# Mutations in a nanobody modelled against a DUF2147 domain-containing protein

The starting design was a nanobody that, as modelled, brought all three complementarity-determining regions (CDRs) against strands and loops of a DUF2147 domain-containing protein from Bacteroidota. All structures and binding outcomes here were computed, and none was measured.

Target sequence: MKTYEIWPYSLVLVMFGLLPTAAIAQADKLVGVWLNQDKDGRIEIYERANRYFGKIVWLNEPNEPNGQPKRDEKNPDTSLRNRQLLNLILLKNLHYKGENQWDDGSIYDARNGQTYRCKATLRNPSTLDLRGYVGFSLLGRTTTWTRVSY

Starting nanobody: QVQLVESGGGLVQAGDSLRLSCAASGRDANLFFMGWFRQALGKEREFVAVIVVAFDSTYYTDSVKGRFTISRDNAKNTVYLQMNSLKPEDTAVYYCARIRPGLRDGFLKPEGYEYWGQGTQVTVSS

Predicted structure:
């Protein structure tokens, strides 16, 4: 008779432990390290407070020709211009919308100091379409990023 | 500090063409996100065209689509507005402007822009 009572503990704990994480697991498919389209940077995407952020974790050319680290010199806030591009958080606040889509975020372009609206679509486990846009979806650019690691 | 100087306005007849120039100078005088606005006598400043270099994109108000073209010459640090098939309704002072930094969904509104030129008058007679 003891064999029947073991069933409920094992199955119930496993089933309940998985149910609350299923929606998080779908949204967390964005997490990992991604190579940008130009292949000159790797961005680590991570979750914080149910939003998704991305920071530069690798640059093909991390230094200026004079040997100094590349810095955020185009930033409109002069107090931020001395920070390095490495570890810069350029993706902020992406929100999972279902169906492998995240939206309502922002992307910062350190080359010109501009921030744009941002959305992302996971085309497959290793291919991410990242769109920066303003106003209308017609005014934007989509780049394709490839997964480096989970 | 950015300075914008428009030129190329004038008096023309309906059907004529004009090209406006907007020369940018000063520190951080980039052309990455630039707009043209116009103001007719007694009216508010209205959106005409925008160029967004990061997106390789342009956008126009409906009344000028197919007649006006915004472009830039990075070597001369200049934005252009080519105006073809001009109509009396195009009579206005034309202003170029550069976008405010940050998230700017309001690029159709003057409040979205932080640097402005002095304007150049375009007058189209019938």
């Amino acid at each position: 008779m003891k064999t029947y009572e073991i069933w409920p503990y094992s199955l119930v704990l496993v089933m309940f432990g998985l149910l609350p994480t299923a929606a998080i697991a779908q949204a967390d498919k964005l997490v990992g390290v991604w190579l940008n389209q130009d292949k000159d940077g790797r961005i680590e995407i991570y979750e914080r407070a149910n939003r998704y952020f991305g920071k530069i974790v690798w640059l093909n050319e991390p230094n200026e020709p004079n040997g100094q680290p590349k810095r955020d010199e185009k930033n409109p806030d002069t107090s931020l211009r001395n920070r390095q591009l490495l570890n810069l958080i350029l993706l902020k606040n992406l929100h999972y919308k279902g169906e492998n889509q995240w939206d309502d975020g922002s992307i910062y372009d350190a080359r010109n100091g501009q921030t744009y609206r941002c959305k992302a679509t996971l085309r497959n486990p290793s291919t991410l379409d990242l769109r920066g846009y303003v106003g209308f979806s017609l005014l934007g650019r989509t780049t394709t990023w490839t997964r480096v690691s989970y | 500090q950015v300075q914008l100087v428009e030129s190329g306005g004038g008096l023309v007849q309906a059907g004529d063409s004009l090209r406006l120039s907007c020369a940018a100078s000063g520190r951080d005088a980039n052309l990455f996100f630039m707009g043209w606005f116009r103001q007719a006598l007694g009216k508010e400043r209205e959106f005409v065209a925008v160029i967004v270099v990061a997106f390789d994109s342009t956008y126009y108000t409906d009344s000028v689509k197919g007649r006006f073209t915004i472009s830039r010459d990075n070597a001369k640090n200049t934005v252009y507005l080519q105006m073809n098939s001009l109509k009396p309704e195009d009579t206005a002072v034309y202003y170029c402007a550069r976008i405010r930094p940050g998230l700017r969904d309001g690029f159709l509104k003057p409040e979205g822009y932080e640097y402005w030129g002095q304007g150049t008058q375009v007058t189209v007679s019938s």

Numbering is sequential along each chain and follows no antibody scheme. In CDR1, Asp28 formed a salt bridge with target Arg81, while Phe32 and Phe33 rested on target Asn112 and Val134, respectively. In CDR2, Ala54 met target Tyr116, Tyr59 met target Leu139, and Phe55 lay against target Tyr116, Gly132 to Val134, and Leu139 to Arg141. In CDR3, Pro101 touched target Pro76, Asp105 paired with target Arg117, and Phe107 covered target Val134 and Leu139.

Each step mutated the running best, initially this design, and was compared with it.

## Step 1: isoleucine 99 to threonine, proline 101 to leucine

As a result of these CDR3 mutations, predicted affinity decreased. Thr99 lost isoleucine's faint contact with target Gln114, and Leu101 only brushed that residue, whereas proline had rested on target Pro76. The binder's salt bridge to target Arg81 also disappeared. Proline's rigidity may have helped position the loop, though neither mutation was tested alone.

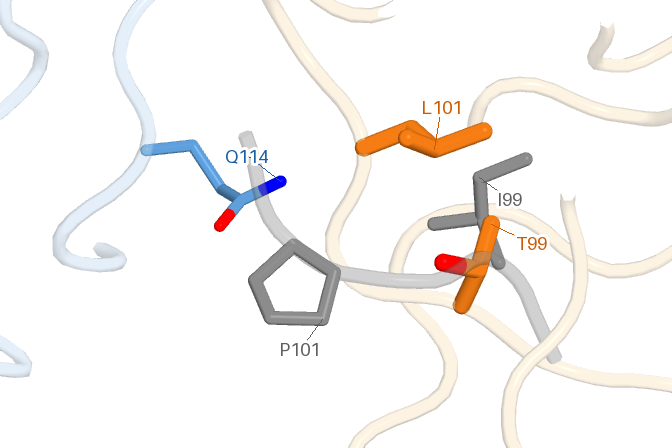
Leu101 and Thr99 near target Gln114, with the old binder laid onto the new pose (old side chains gray, new ones orange, target residues blue). Only one of the repeated predictions is pictured each time, with dashes for its possible hydrogen bonds; the description keeps to bonds found in a majority of the models.

## Step 2: phenylalanine 32 to histidine

Predicted affinity for the target following this CDR1 mutation, with the running best as reference, increased. His32 kept the contact with target Asn112 and added target Gln114. A polar ring plausibly suited these two amide side chains better than a purely hydrophobic one. This variant became the running best.

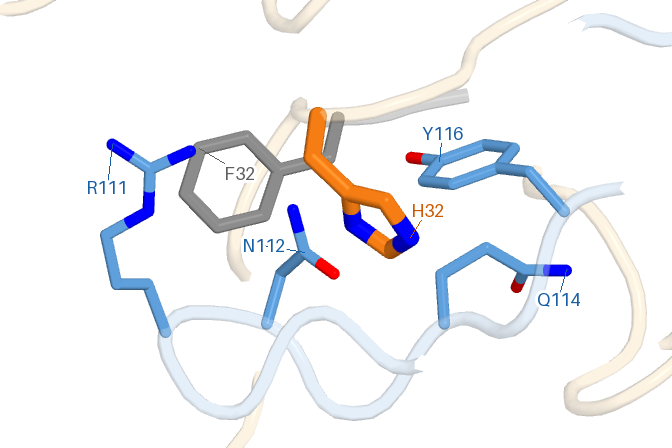
Phenylalanine 32 to histidine, beside target Arg111, Asn112, Gln114 and Tyr116.

## Step 3: phenylalanine 55 to isoleucine, phenylalanine 107 to serine

For predicted binding, this pair of mutations was very harmful, and the binder could not be placed reliably. In CDR2, Phe55 had spanned the target surface from Tyr116 to Arg141; in CDR3, Phe107 had covered target Val134 and Gly135. Removing both rings probably cost much hydrophobic packing, in unknown shares.

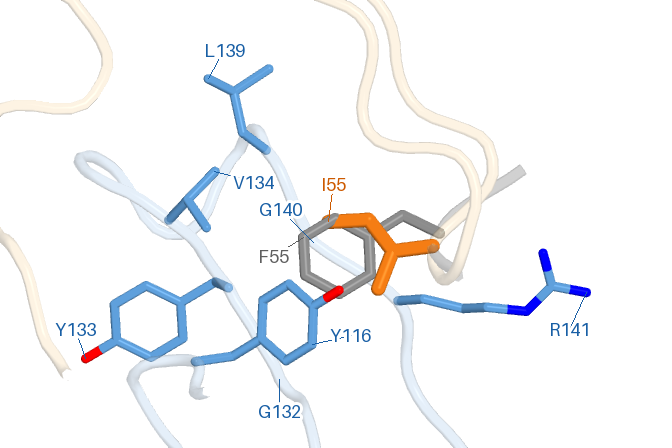
Phenylalanine 55 to isoleucine, with target Tyr116, Tyr133, Val134, Leu139 and Arg141.

## Step 4: valine 52 to isoleucine, serine 57 to glycine, arginine 100 to lysine, aspartate 105 to asparagine

With these mutations, computed affinity fell. In CDR2, Ile52 packed more closely on target Leu139, while Gly57 lost serine's light contacts. In CDR3, Lys100 grazed target Gln114 as arginine had, and neutral Asn105 gave up the salt bridge to target Arg117. That lost charge pair was a plausible but unisolated cause.

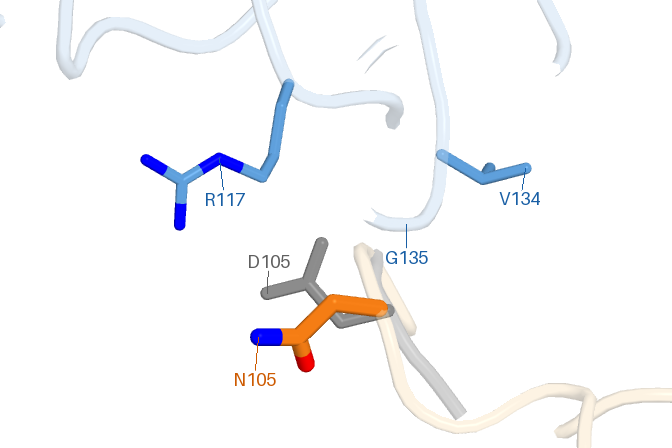
Aspartate 105 to asparagine, with target Arg117, Val134 and Gly135.

## Step 5: aspartate 28 to serine, valine 50 to glutamine, phenylalanine 55 to tyrosine, leucine 103 to proline

Modelled affinity after these mutations across the three CDRs dropped sharply, leaving no trustworthy pose. Serine could not reproduce Asp28's salt bridge with target Arg81, and tyrosine added a hydroxyl to the closely surrounded ring at position 55. Either might have mattered, as might replacing Val50 and Leu103, which had skimmed target Leu139 and Thr115, respectively.

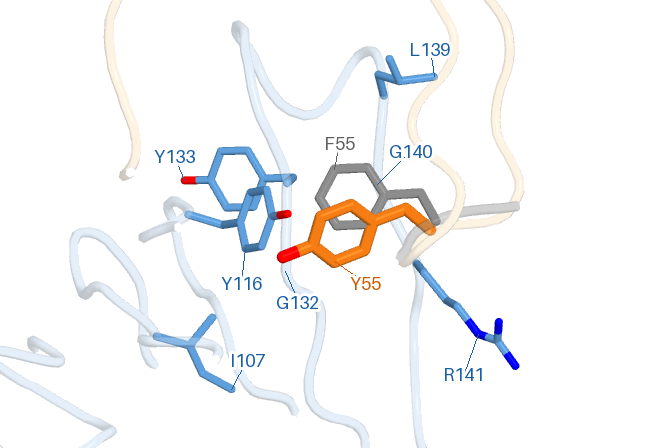
Phenylalanine 55 to tyrosine, with the variant laid onto the earlier pose, among target Tyr116, Tyr133, Leu139 and Arg141.

## Step 6: aspartate 28 to glutamate, alanine 54 to isoleucine, tyrosine 59 to leucine, phenylalanine 107 to methionine

For binding, these mutations were predicted to be strongly detrimental, and the pose became uncertain. Glu28 kept the charge that had paired with target Arg81, but Ile54 added bulk where alanine had fitted against target Tyr116. Rings also vanished from positions 59 and 107, near target Leu139 and Val134. Crowding or lost packing could have been responsible.

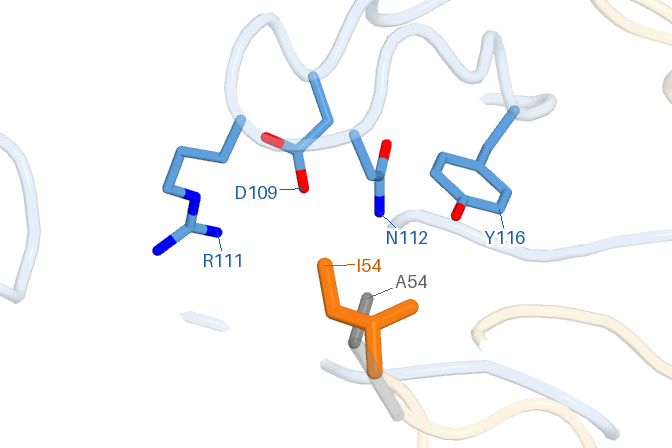
Alanine 54 to isoleucine, with target Asp109, Arg111, Asn112 and Tyr116.

## Step 7: alanine 54 to valine, aspartate 56 to asparagine, leucine 103 to serine, aspartate 105 to asparagine

As a result of these mutations, expected affinity decreased greatly, with no dependable placement. Position 54 again gained a branched side chain beside target Tyr116, and Ser103 replaced a leucine that had brushed target Thr115. Neutralizing Asp56 and Asp105 removed negative charges near target Arg141 and Arg117, which may have weakened attraction to this arginine-bearing surface.

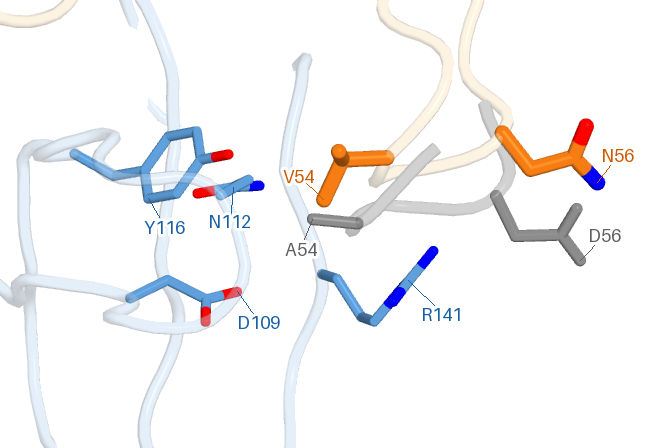
Alanine 54 to valine and aspartate 56 to asparagine, with target Asp109, Asn112, Tyr116 and Arg141.

## Step 8: leucine 31 to isoleucine, threonine 58 to tyrosine, leucine 103 to asparagine, arginine 104 to proline

Predicted affinity following these mutations rose relative to the running best. In CDR3, Arg104 had lain against target Tyr116 and Arg117, whereas Pro104 lay against Tyr116 and Val134. Removing a positive charge beside a target arginine, or stiffening the loop, may have helped, although this was not isolated. Ile31 and Asn103 made no persistent contact, Tyr58 only grazed target Leu139, and Ala54 left target Tyr116. All four mutations were carried forward.

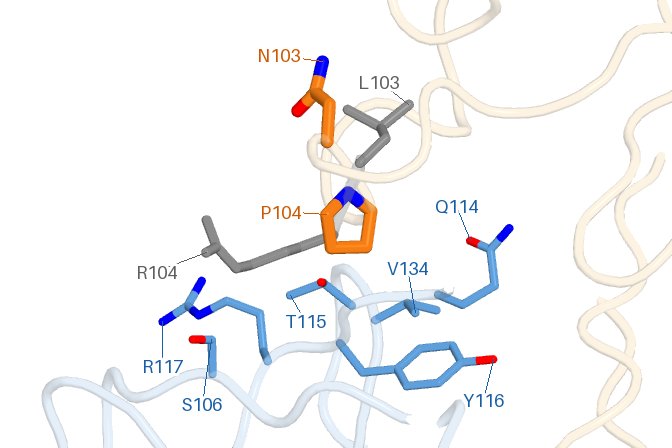
Arginine 104 to proline and leucine 103 to asparagine, with target Gln114, Thr115, Tyr116, Arg117 and Val134.

## Step 9: alanine 29 to serine, isoleucine 31 to leucine, histidine 32 to phenylalanine, phenylalanine 33 to leucine

For modelled binding, these CDR1 mutations were harmful. Positions 29 and 31 stayed clear of the target, and Leu33 retained target Val134. Phe32 reached target Gln114 as well as Asn112, suggesting that histidine's earlier advantage was not simply its reach. Binder Gly102 gained a backbone hydrogen bond to target Gln114, but Asp28 lost its salt bridge, a possible contributor to the decline.

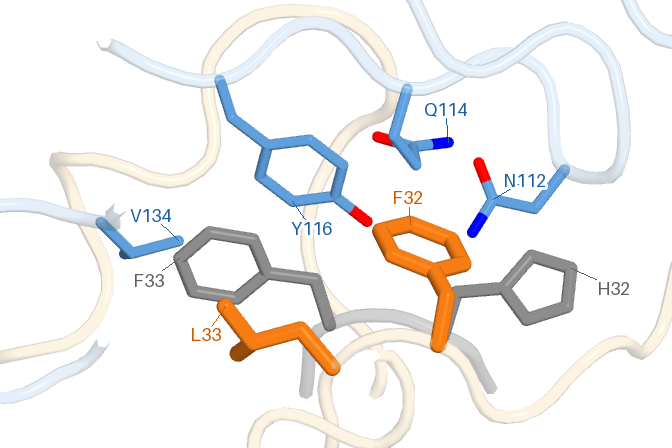
Histidine 32 to phenylalanine and phenylalanine 33 to leucine, with target Asn112, Gln114, Tyr116 and Val134.

## Step 10: phenylalanine 33 to isoleucine, isoleucine 99 to leucine

With these mutations, computed affinity increased. The two positions exchanged target partners: CDR1 position 33 moved from Val134 to Gln114, and CDR3 position 99 shifted its light touch from Gln114 to Val134. Binder His32 settled on target Gln114, Val52 settled on target Val134, and Ala54 gained a backbone hydrogen bond to target Arg141. This repacking apparently outweighed losing Phe55's contact with target Leu139 and Asp105's hydrogen bond to target Gly135. The pair joined the running best.

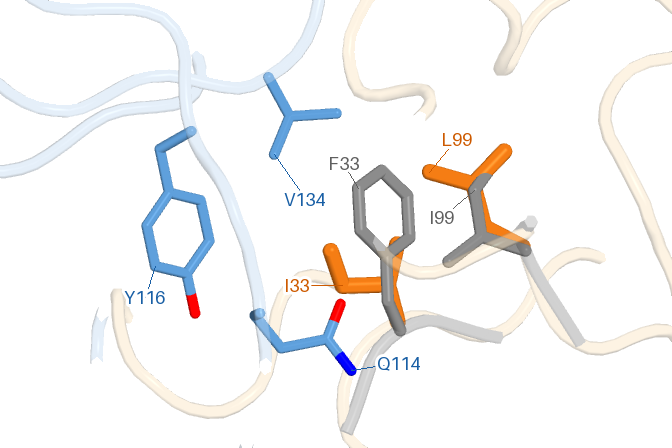
Phenylalanine 33 to isoleucine and isoleucine 99 to leucine, with target Gln114, Tyr116 and Val134.

## Step 11: leucine 99 to valine

Predicted affinity following this CDR3 mutation fell far below that of the running best. The shorter Val99 no longer reached target Val134, binder Pro104 left target Arg117, and binder Arg27 approached the like-charged target Arg81. So large an effect from a marginal contact suggested that position 99 supported the surrounding loops.

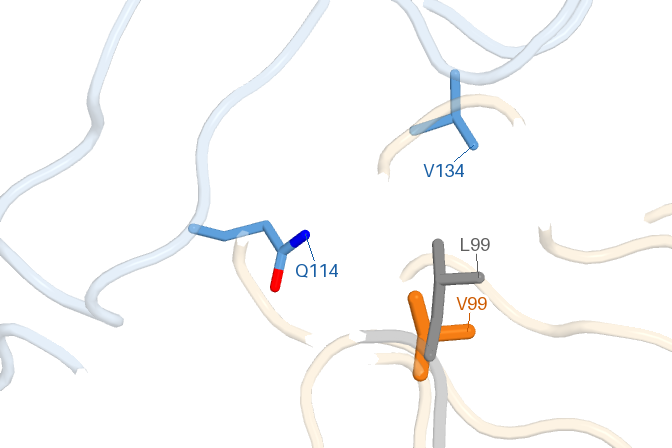
Leucine 99 to valine, with target Gln114 and Val134.

## Step 12: asparagine 30 to glycine, phenylalanine 107 to tyrosine

For predicted binding, these mutations were unfavorable. Gly30 lost asparagine's faint contact with target Gln114. Tyr107 kept target Val134, Gly135 and Leu139 but lost Phe136, as did binder Tyr59, and Ile33 left target Gln114. The added hydroxyl may have suited this hydrophobic target loop poorly, though glycine could also have loosened CDR1.

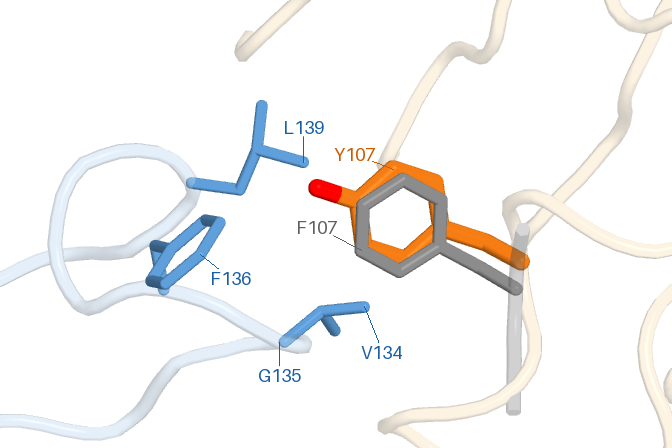
Phenylalanine 107 to tyrosine, with target Val134, Gly135, Phe136 and Leu139.

## Step 13: histidine 32 to proline, tyrosine 58 to threonine, asparagine 103 to leucine, glycine 112 to alanine

As a result of these mutations, modelled affinity decreased. Pro32 lost target Asn112 and only skimmed Gln114. Thr58 still brushed target Leu139, and binder Ala112 stayed outside the interface. Leu103 gained target Arg117, but binder Pro104 and Asp105 lost it, and Pro101 lost its backbone hydrogen bond with target Thr115. New contacts, including a Gly102 hydrogen bond to target Gln114, apparently did not compensate.

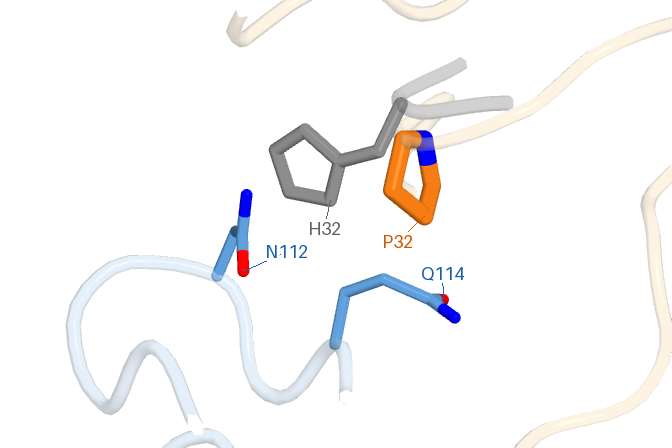
Histidine 32 to proline, with target Asn112 and Gln114.

## Step 14: asparagine 30 to threonine, phenylalanine 55 to tryptophan, tyrosine 58 to phenylalanine, phenylalanine 107 to tryptophan

Computed affinity following these mutations dropped steeply. Trp55 touched the same target residues as phenylalanine, Trp107 lost target Leu139, Thr30 lost target Gln114, and Phe58 changed little. Binder Ala54 lost its hydrogen bond to target Arg141, and Ser57 left target Leu139. The larger rings may have displaced CDR2 without reaching new partners.

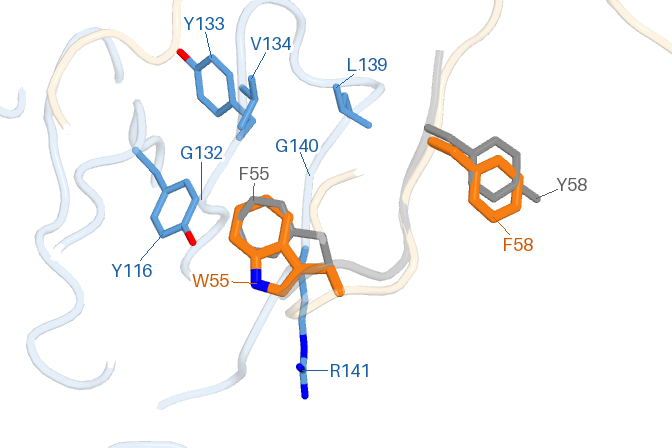
Phenylalanine 55 to tryptophan and tyrosine 58 to phenylalanine, with target Tyr116, Tyr133, Leu139 and Arg141.

## Step 15: serine 57 to tyrosine

For predicted binding, this CDR2 mutation was very harmful. Tyr57 kept serine's contact with target Leu139, and it also packed on target Leu138 and hydrogen-bonded to its backbone. These gains did not explain the outcome; the bulky ring may have been awkward to accommodate.

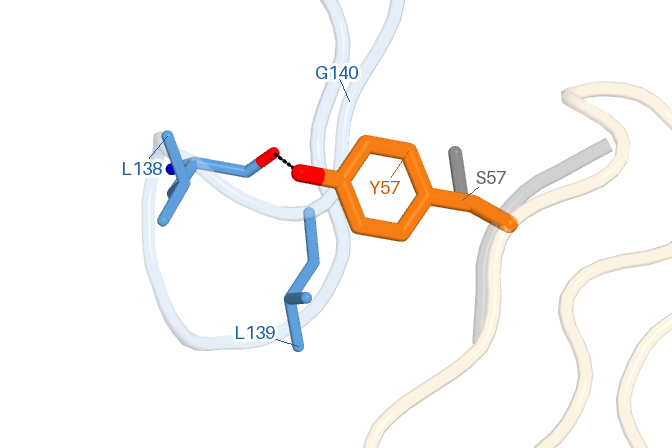
Serine 57 to tyrosine, with target Leu138, Leu139 and Gly140.

## Step 16: valine 52 to phenylalanine, proline 101 to valine, proline 104 to phenylalanine, phenylalanine 107 to leucine

With these mutations, expected affinity fell sharply, and no reliable pose emerged. Pro101 and Pro104 had formed backbone hydrogen bonds with target Thr115 and Gly135, respectively, and replacing both may have loosened CDR3. Phe52 also added bulk where valine had met target Val134, while Leu107 removed the ring covering that target loop.

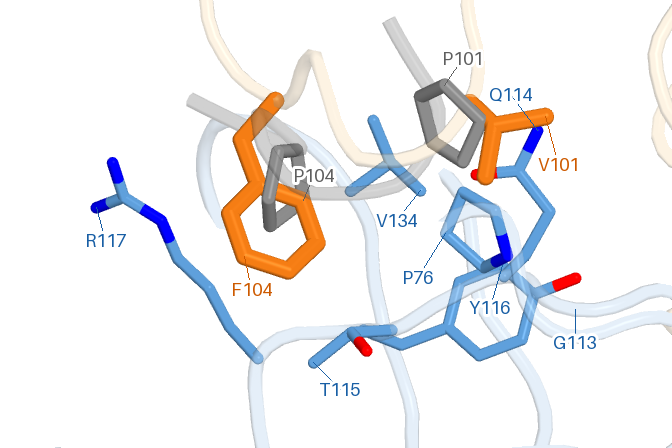
Proline 104 to phenylalanine and proline 101 to valine, with target Pro76, Thr115, Tyr116, Arg117 and Val134.

## Step 17: proline 104 to leucine

Predicted affinity following this CDR3 mutation was roughly maintained. Leu104 kept target Tyr116 and Arg117, added target Ser106 and Thr115, and traded the backbone hydrogen bond with target Gly135 for one to Arg117. Binder Asp105 lost its packing on that arginine. Gains and losses seemingly balanced, indicating that proline was not essential here. The running best was unchanged.

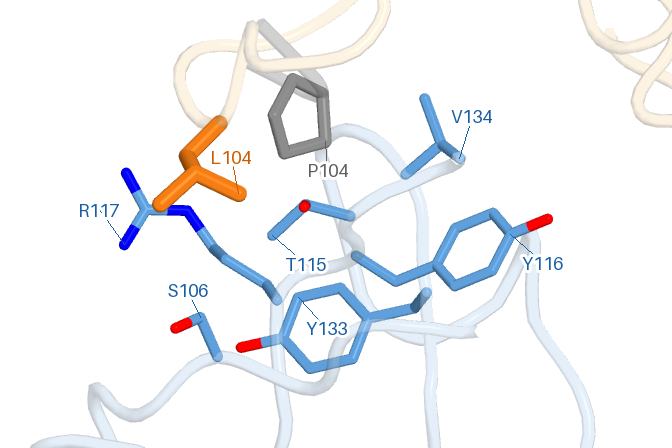
Proline 104 to leucine, with target Ser106, Thr115, Tyr116, Arg117, Tyr133 and Val134.

## Final design

The best design came from step 10 and carried Ile31, His32, Ile33, Tyr58, Leu99, Asn103 and Pro104. Its interface was modelled with confidence, and it was predicted to bind far better than the starting design.

Final nanobody: QVQLVESGGGLVQAGDSLRLSCAASGRDANIHIMGWFRQALGKEREFVAVIVVAFDSYYYTDSVKGRFTISRDNAKNTVYLQMNSLKPEDTAVYYCARLRPGNPDGFLKPEGYEYWGQGTQVTVSS

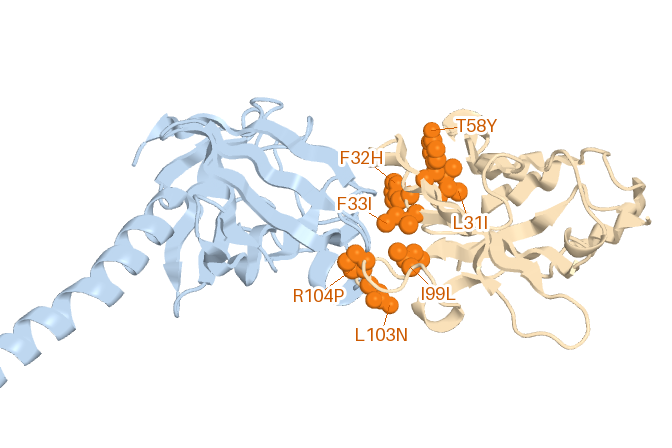
The final complex, with the target pale blue, the binder pale orange and side chains differing from the start as orange spheres.

## What the predictions favored

The predictions favored phenylalanine at binder position 55, against target Tyr116, Gly132, Tyr133, Gly140 and Arg141, and at 107, against the target loop of Val134, Gly135, Phe136 and Leu139. Every variant replacing either ring fared worse, although each carried other mutations. Binder Val52 and Tyr59 extended this hydrophobic packing, alongside small side chains at 54 and 57.

At the polar target residues Asn112 and Gln114, the predictions preferred histidine at 32, with Ile33 and Leu99 favored as a pair. In CDR3, Pro101 and Pro104 made backbone hydrogen bonds with target Thr115 and Gly135, though leucine served about equally at 104. Aspartates at 28 and 105 faced target Arg81 and Arg117, with only the former ending in a salt bridge.

The clearest mutations to avoid were valine at 99 and tyrosine at 57, each predicted to be very harmful alone. Combined mutations also argued, less directly, against enlarging position 54, neutralizing those aspartates or restoring arginine at 104. Additional contacts did not reliably improve predicted affinity.